Our target is RaiA, a ribosome-associated translation inhibitor from Candidatus Wolfebacteria. The site is a surface made mostly of beta strands, where hydrophobic side chains lie among charged ones.

Here is the target: MDMQINIKATNLELTPAIREYIEIKIGSLKRFLKRFEDKSEIEVFVEIARTTRHHHKGNVFYAEVTFSIGKKIFRAEHSDWNIRVAIDRVKDKLQEEIKKYKETKLKITKLK

And here is the starting nanobody: EVQLVESGGGLVQAGGSLRLSCVASGIPAMGKLMAWYRQPPGNERDWVATILNDATDYADSVKGRFTVSRDNAKNTLYLQMNSLEPEDTATYYCWDWQRNIWGQGTLVTVSS

In silico complex, binder last:
């Protein structure tokens, strides 16, 4: 299995350092996807932004990640004063969503 | 040159149905990741539904009542809205993730 990570930046510069951080952090989810997905490739859509809709905390950075496995969409978002922290929290949220999905799928399989 | 144009809004009685359309022009194909949002009068824009290729996801408030779909041959995104409630009253917008563009919106008014 491989991940194709598509990155979009809105109202902030996508530096090589931030791109690499995203690829490492979001790419780390690959290990949790290998055993229940037999696709050769998963497309992942990452947005990072500095957005006015989060202005209540000043210069708020935002991260959002979306991908799908079959008919199931996995999506998480997080805002933080530090873009790397926002990315970390999104990764953690997605990891939990993947775990929950696996547990539900395993439970259904055992009942059959 | 690239535009998203929503249509199909109008006045409908509670319990009724509407189908919204979003036509992409100026491009050969809309993005893989598309969404519908809505903005109730005097309120912020809220997420309604997402489609990524064949996968779909919905806000809890519309799950089971709304269906997002697309027709790639017509370069059109649809939102089928059933069992409409007064709380669904809003201007509905489609959004293309890759291009970060919005349509002009189409107003849906649900009367009790």
């Amino acid at each position: 299995m491989d991940m194709q990570i598509n990155i979009k930046a809105t109202n902030l510069e996508l530096t090589p350092a931030i791109r690499e951080y995203i690829e490492i952090k979001i790419g780390s989810l690959k290990r949790f996807l290998k055993r229940f997905e037999d696709k050769s490739e998963i497309e992942v859509f990452v947005e990072i932004a500095r957005t006015t809709r989060h202005h209540h905390k000043g210069n708020v950075f935002y991260a959002e990640v979306t991908f799908s496995i079959g008919k199931k969409i996995f999506r998480a978002e997080h805002s933080d004063w530090n873009i790397r922290v926002a990315i970390d929290r999104v990764k953690d949220k997605l990891q939990e969503e993947i775990k929950k999905y696996k547990e539900t799928k395993l439970k259904i399989t055992k009942l059959k | 040159e690239v535009q998203l144009v929503e249509s199909g809004g109008g006045l409908v009685q509670a319990g009724g149905s509407l189908r919204l359309s979003c036509v992409a022009s100026g491009i050969p194909a809309m993005g893989k990741l598309m969404a519908w949002y809505r903005q109730p009068p005097g309120n912020e824009r809220d997420w309604v539904a997402t489609i990524l290729n064949d996968a779909t996801d919905y806000a809890d408030s519309v799950k089971g009542r709304f269906t997002v779909s697309r027709d790639n041959a017509k370069n059109t995104l649809y939102l089928q809205m059933n069992s409409l409630e007064p709380e669904d009253t809003a201007t509905y917008y489609c959004w293309d993730w890759q291009r970060n563009i919005w349509g002009q919106g189409t107003l849906v008014t649900v009367s009790s």

We number each chain sequentially, without an antibody numbering scheme. Every structure here is a computed prediction, and every outcome is judged from that modelled interface rather than measured. Each step makes one or more swaps in the best nanobody so far, the incumbent.

## Step 1: Leu52Trp

We begin in CDR2, where Leu52 rests against the target's Phe45, Phe67 and Ser68. With Leu52Trp, the predicted interaction loses strength against the starting design. Tryptophan reaches further, to target Glu43, Thr66 and Ile73, but the binder's Lys32 and Thr50 lose packing. The big ring probably crowds its neighbours.

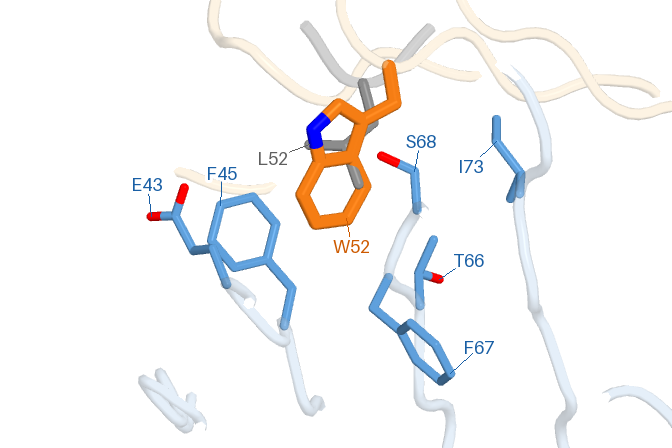
Leu52Trp near target Phe45, Phe67 and Ser68, with the old side chain gray, the new one orange and target residues blue. In every panel, a dashed line is a polar contact in that particular model; only those that persist from model to model count as bonds in the text.

## Step 2: Asp54Gln

Asp54, also in CDR2, only grazes the target's Lys71. For Asp54Gln, predicted binding is about unchanged. Glutamine finds no lasting partner, so the acid apparently contributes little. The incumbent stays.

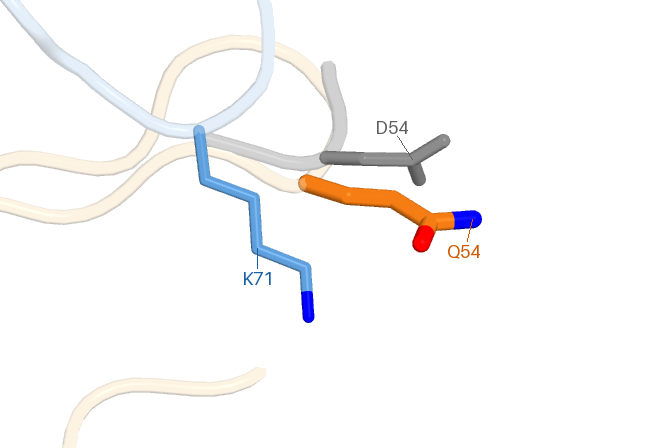
Asp54Gln beside target Lys71.

## Step 3: Gln98Ala

Over in CDR3, Gln98 just brushes the target's Lys8. Modelling suggests that with Gln98Ala the binder gains affinity, and we keep the swap. Alanine itself makes no steady contact, but the binder's Asn100 now hydrogen-bonds to target Lys8 and Thr10, and its Trp47 meets target Arg75. Perhaps a smaller side chain lets the loop settle closer.

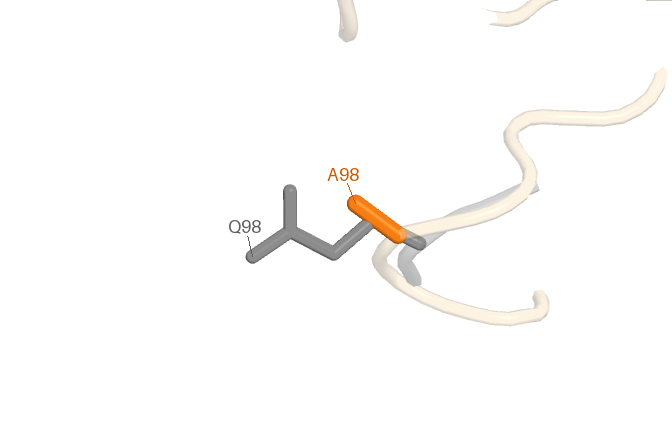
Gln98Ala, with no target residue near enough to draw.

## Step 4: Lys32Val and Trp97Met

Lys32, in CDR1, forms a salt bridge with target Glu43, while Trp97, in CDR3, lies against target Asn6, Lys8, Phe45 and Val46. For Lys32Val with Trp97Met, the computed outcome is strongly negative. The model cannot place this variant with confidence. A charge and a broad ring vanish together, so we cannot divide the blame.

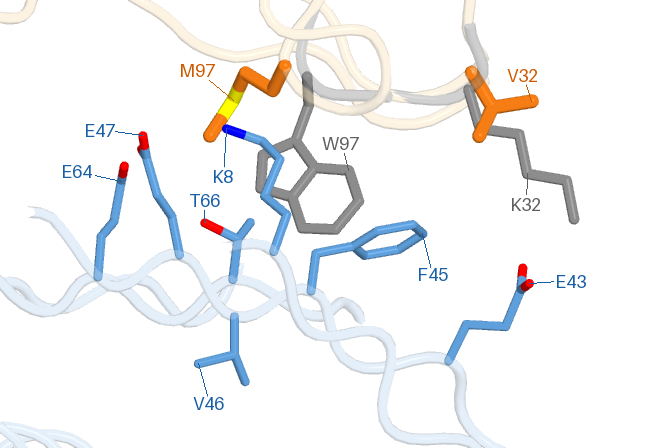
Lys32Val and Trp97Met laid onto the earlier design's pose, near target Lys8, Glu43, Phe45 and Val46.

## Step 5: Asp54Glu

We return to Asp54 and its faint touch on target Lys71. The Asp54Glu variant roughly keeps the incumbent's predicted strength and is not adopted. The longer acid still only skims that lysine, and binder Lys32 loses its packing against target Glu43. Position 54 seems peripheral.

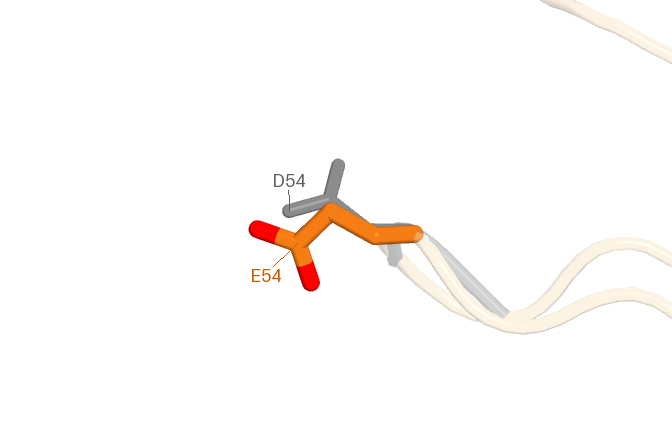
Asp54Glu, with no target residue within drawing range.

## Step 6: Asp57Ser

Asp57, in CDR2, leans on the target's Ile73. With Asp57Ser, predicted binding holds about level, and the incumbent stands. Serine touches the same isoleucine, which suggests that the negative charge is dispensable.

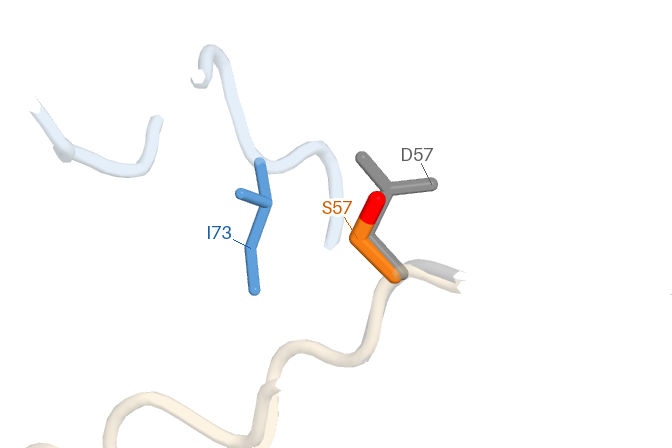
Asp57Ser against target Ile73.

## Step 7: Asp57Leu

Now the same aspartate, against target Ile73, becomes leucine. Modelling suggests that Asp57Leu raises affinity, giving us a new incumbent. Leucine covers target Ile73 and Arg75, and the binder's framework Tyr37 gains a hydrogen bond to target Glu64, although binder Lys32 and Thr50 give up some packing. Since serine changes little, the gain likely comes from hydrophobic surface meeting the isoleucine and the arginine's hydrocarbon stem.

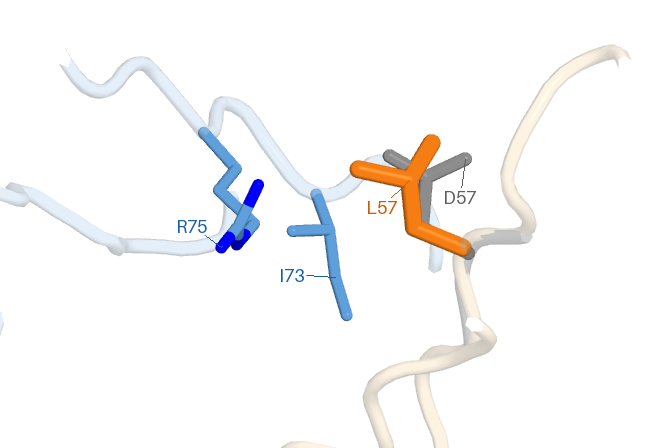
Asp57Leu with target Ile73 and Arg75.

## Step 8: Lys32Thr

Lys32 still pairs with the target's Glu43. The computed result of Lys32Thr is negative for binding. Threonine, short and neutral, merely grazes target Phe45, and the missing salt bridge is the likely cost.

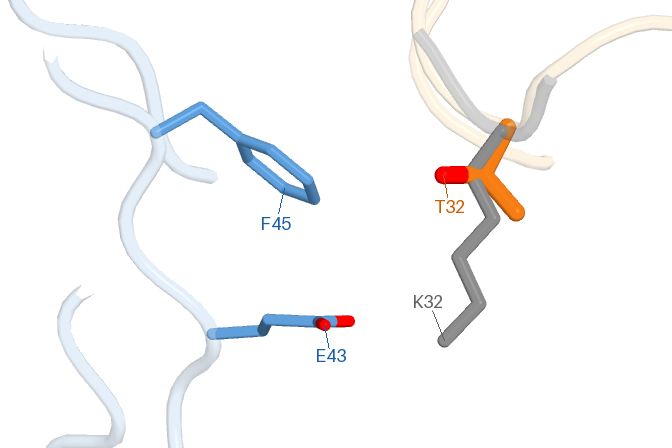
Lys32Thr near target Glu43 and Phe45.

## Step 9: Lys32Arg and Leu52Phe

Lys32 bridges to target Glu43, and Leu52 now nestles among target Phe45, Phe67, Ser68 and Ile73. With Lys32Arg and Leu52Phe, the predicted interaction is far weaker than the incumbent's. Arginine keeps the salt bridge, but phenylalanine misses target Phe67. Binder Leu57 lets go of target Arg75, and binder Ala98 replaces Asn100 in bonding to target Lys8. Extra bulk may shift the fit, though neither swap is tested alone.

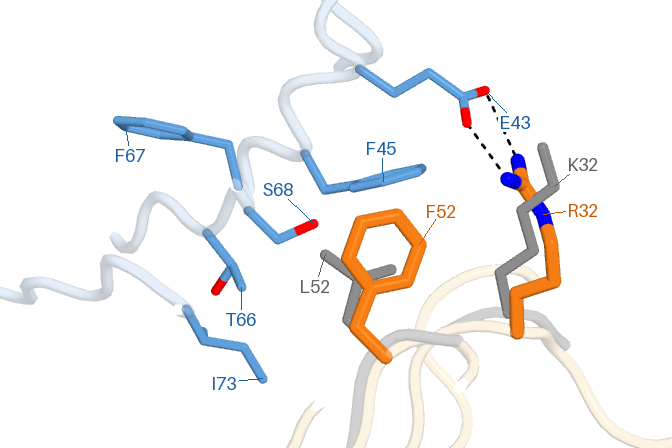
Lys32Arg and Leu52Phe around target Glu43, Phe45, Phe67 and Ile73.

## Step 10: Leu52Ser

Take Leu52 by itself, among target Phe45, Phe67, Ser68 and Ile73. For Leu52Ser, predicted binding deteriorates sharply. Serine loses both phenylalanines and hardly reaches the others. A small polar group presumably leaves this hydrophobic patch unfilled.

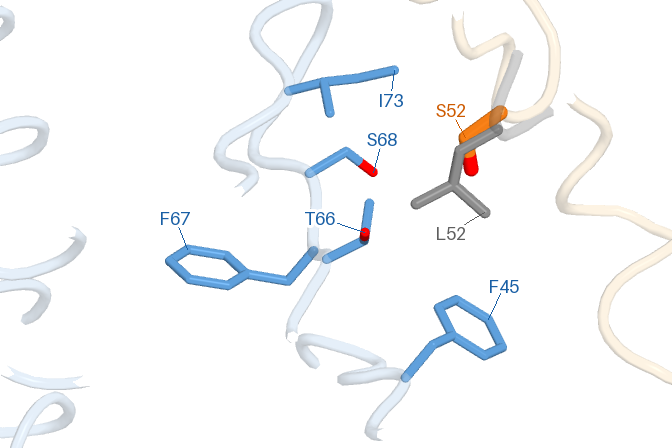
Leu52Ser facing target Phe45, Phe67, Ser68 and Ile73.

## Step 11: Lys32Gly

Next we remove the Lys32 side chain, the partner of target Glu43. Modelling suggests that Lys32Gly costs affinity. Glycine holds no steady contact, and binder Asn100 loses its bond to target Lys8. As with threonine, the result argues that the charge pair matters.

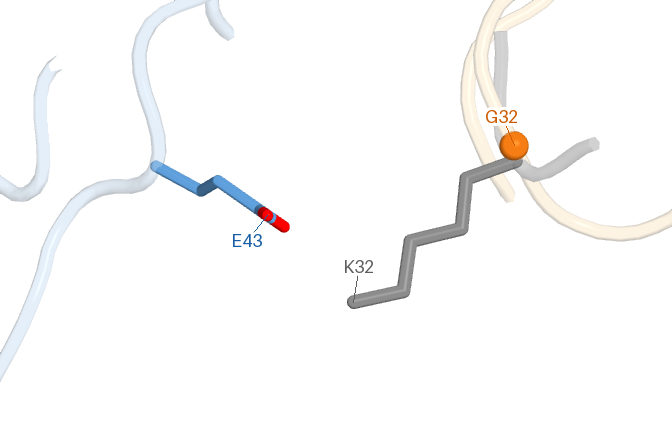
Lys32Gly opposite target Glu43.

## Step 12: Trp97Val

Trp97 spreads across the target's Asn6, Lys8, Phe45 and Val46. The computed outcome for Trp97Val is heavily negative. Valine only brushes Lys8, and binder Asn100 again loses its bond to that lysine. Being hydrophobic is apparently not enough without reach.

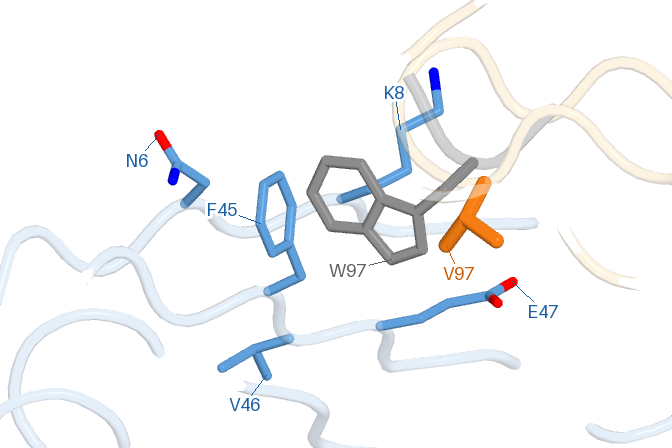
Trp97Val with target Asn6, Lys8, Phe45 and Val46.

## Step 13: Leu33Met

Leu33, in CDR1, sits on the target's Phe45 and Thr66. The Leu33Met variant is predicted to lose strength against the incumbent. Methionine keeps those partners, while a hydrogen bond to target Lys8 passes from binder Asn100 to the Trp97 backbone. The contacts don't clearly explain the loss.

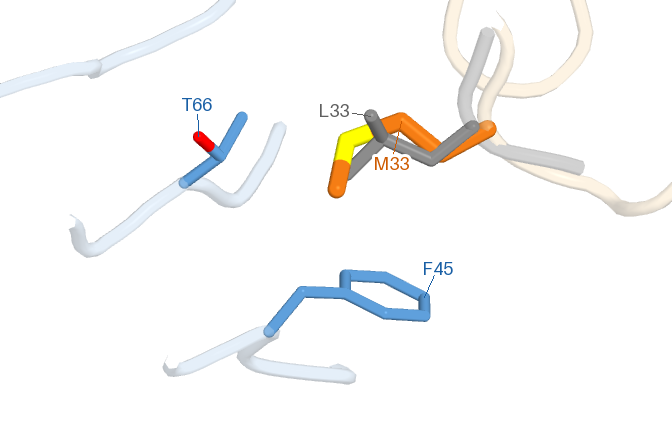
Leu33Met against target Phe45 and Thr66.

## Step 14: Ala55Leu and Trp97Tyr

Ala55, in CDR2, touches target Lys71 and Ile73, and Trp97 covers target Asn6, Lys8, Phe45 and Val46. With Ala55Leu and Trp97Tyr, predicted binding improves, and both swaps enter the incumbent.

Tyrosine keeps the ring's contacts and adds hydrogen bonds to the backbone of target Asn6 and Val46, while Leu55 touches only Lys71. Binder Ala98 takes over from Asn100 in bonding to target Lys8, and binder Leu52 leaves target Ser68. The tyrosine's bonds are an appealing explanation, but the credit belongs to the pair.

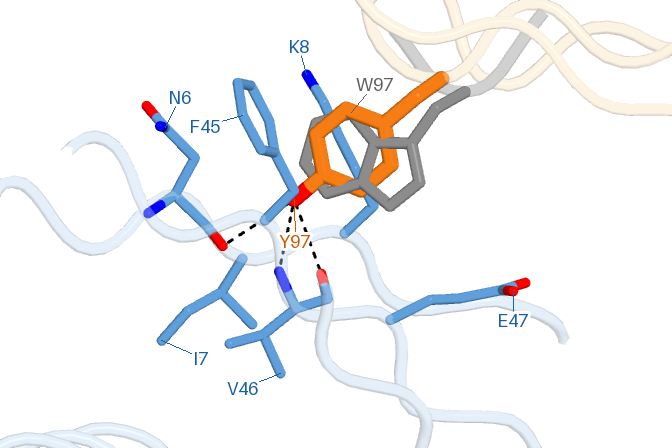
Trp97Tyr with target Asn6, Lys8, Phe45 and Val46.

## Step 15: Tyr97Thr

Tyr97 now both packs against the target and bonds to its backbone at Asn6 and Val46. Modelling suggests that with Tyr97Thr the binder loses a great deal of affinity. Threonine scarcely meets target Lys8, and binder Ala98 loses its backbone bond there. A hydroxyl seems of little use without a ring to carry it into place.

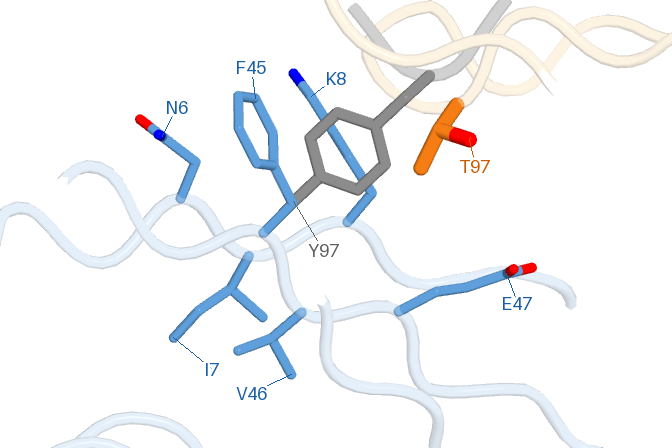
Tyr97Thr near target Asn6, Lys8, Phe45 and Val46.

## Step 16: Leu52Gly

In this incumbent, Leu52 contacts the target's Phe45, Phe67 and Ile73. The computed effect of Leu52Gly is severely negative. No reliable binding arrangement emerges, so we have no new contacts to read. Together with serine, this suggests that the leucine is an anchor.

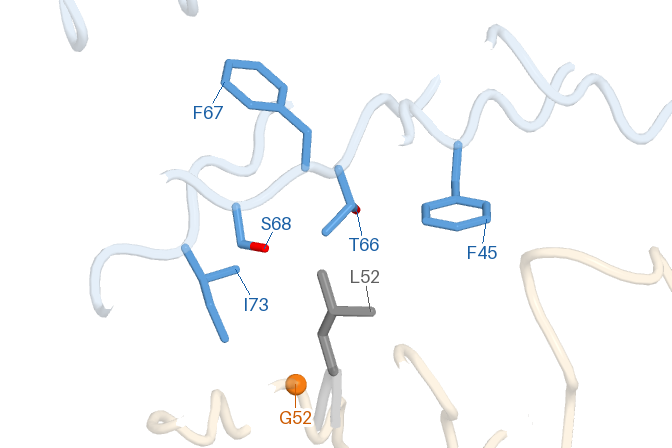
Leu52Gly facing target Phe45, Phe67 and Ile73.

## Step 17: Leu33Thr and Tyr97Gly

Leu33 lies on target Phe45 and Thr66, and Tyr97 on target Asn6, Lys8, Phe45 and Val46. With Leu33Thr and Tyr97Gly, the predicted interaction falls far below the incumbent's. The variant's placement is uncertain. Both swaps take cover away from Phe45, a plausible cause, but their effects cannot be separated.

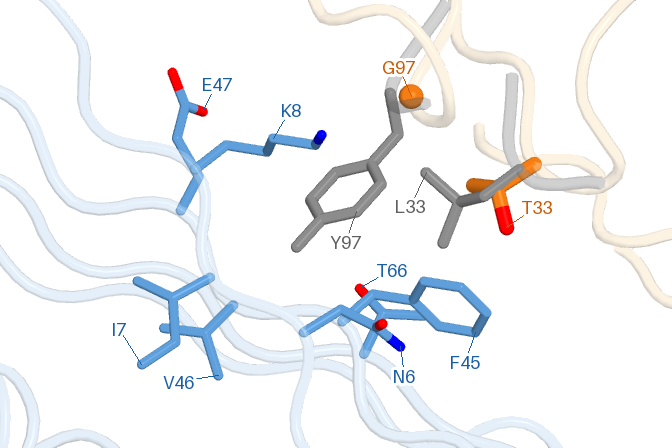
Leu33Thr and Tyr97Gly laid onto the earlier design's pose, around target Lys8, Phe45, Val46 and Thr66.

## Step 18: Leu57Lys and Tyr97Glu

Leu57 rests on target Ile73 and Arg75, while Tyr97 bonds to the target backbone and packs beside Phe45. For Leu57Lys with Tyr97Glu, predicted binding deteriorates greatly. The model settles on no trustworthy complex. Lysine may be repelled by Arg75, and glutamate lacks the ring, so either could contribute.

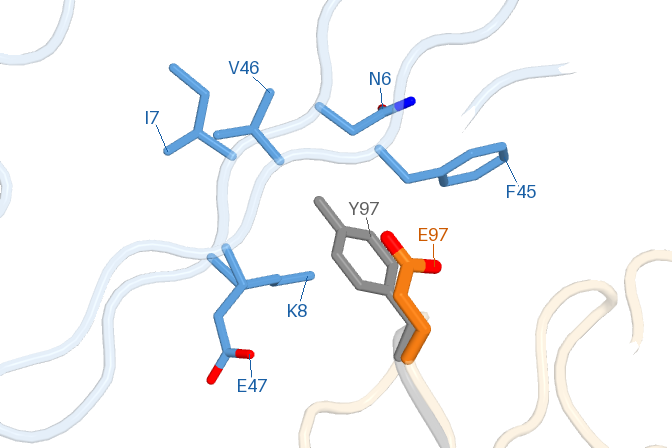
Tyr97Glu laid onto the earlier design's pose, near target Asn6, Lys8, Phe45 and Val46.

## What the target wants

The best design is the incumbent from step 14, carrying Ala55Leu, Asp57Leu, Trp97Tyr and Gln98Ala. Its interface is confidently modelled, and its predicted binding is far better than the start's.

Its sequence is: EVQLVESGGGLVQAGGSLRLSCVASGIPAMGKLMAWYRQPPGNERDWVATILNDLTLYADSVKGRFTVSRDNAKNTLYLQMNSLEPEDTATYYCWDYARNIWGQGTLVTVSS

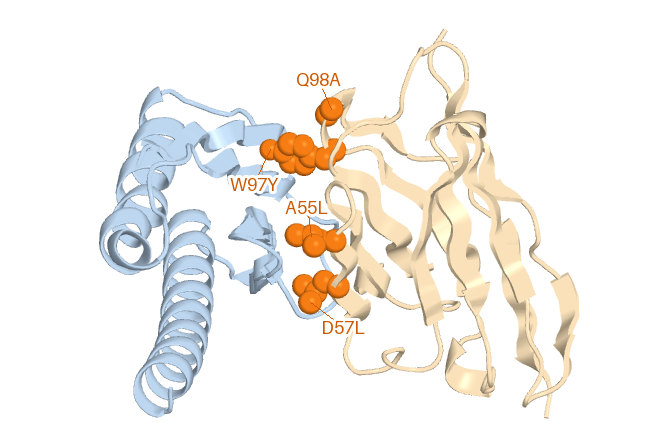
The final complex, with the target pale blue, the binder pale orange and side chains that differ from the start as orange spheres.

The predictions favor a binder that surrounds the target's Phe45 with leucines at 33 and 52 and a large aromatic at 97. In the best design that is tyrosine, which also bonds to the target backbone and arrives together with leucine at 55. Around this core, they favor lysine at 32 for target Glu43, leucine at 57 for target Ile73 and Arg75, and a small alanine at 98. The binder's Tyr37, Trp47, Trp95 and Asn100 add supporting contacts, untested by any swap, while position 54 tolerates both changes tried.

The predictions argue against shrinking 97, making 52 either tiny or bulky, putting methionine at 33, or giving up the salt bridge at 32. Above all, they favor side chains sized to fit, since touching more of the target does not by itself make a better design.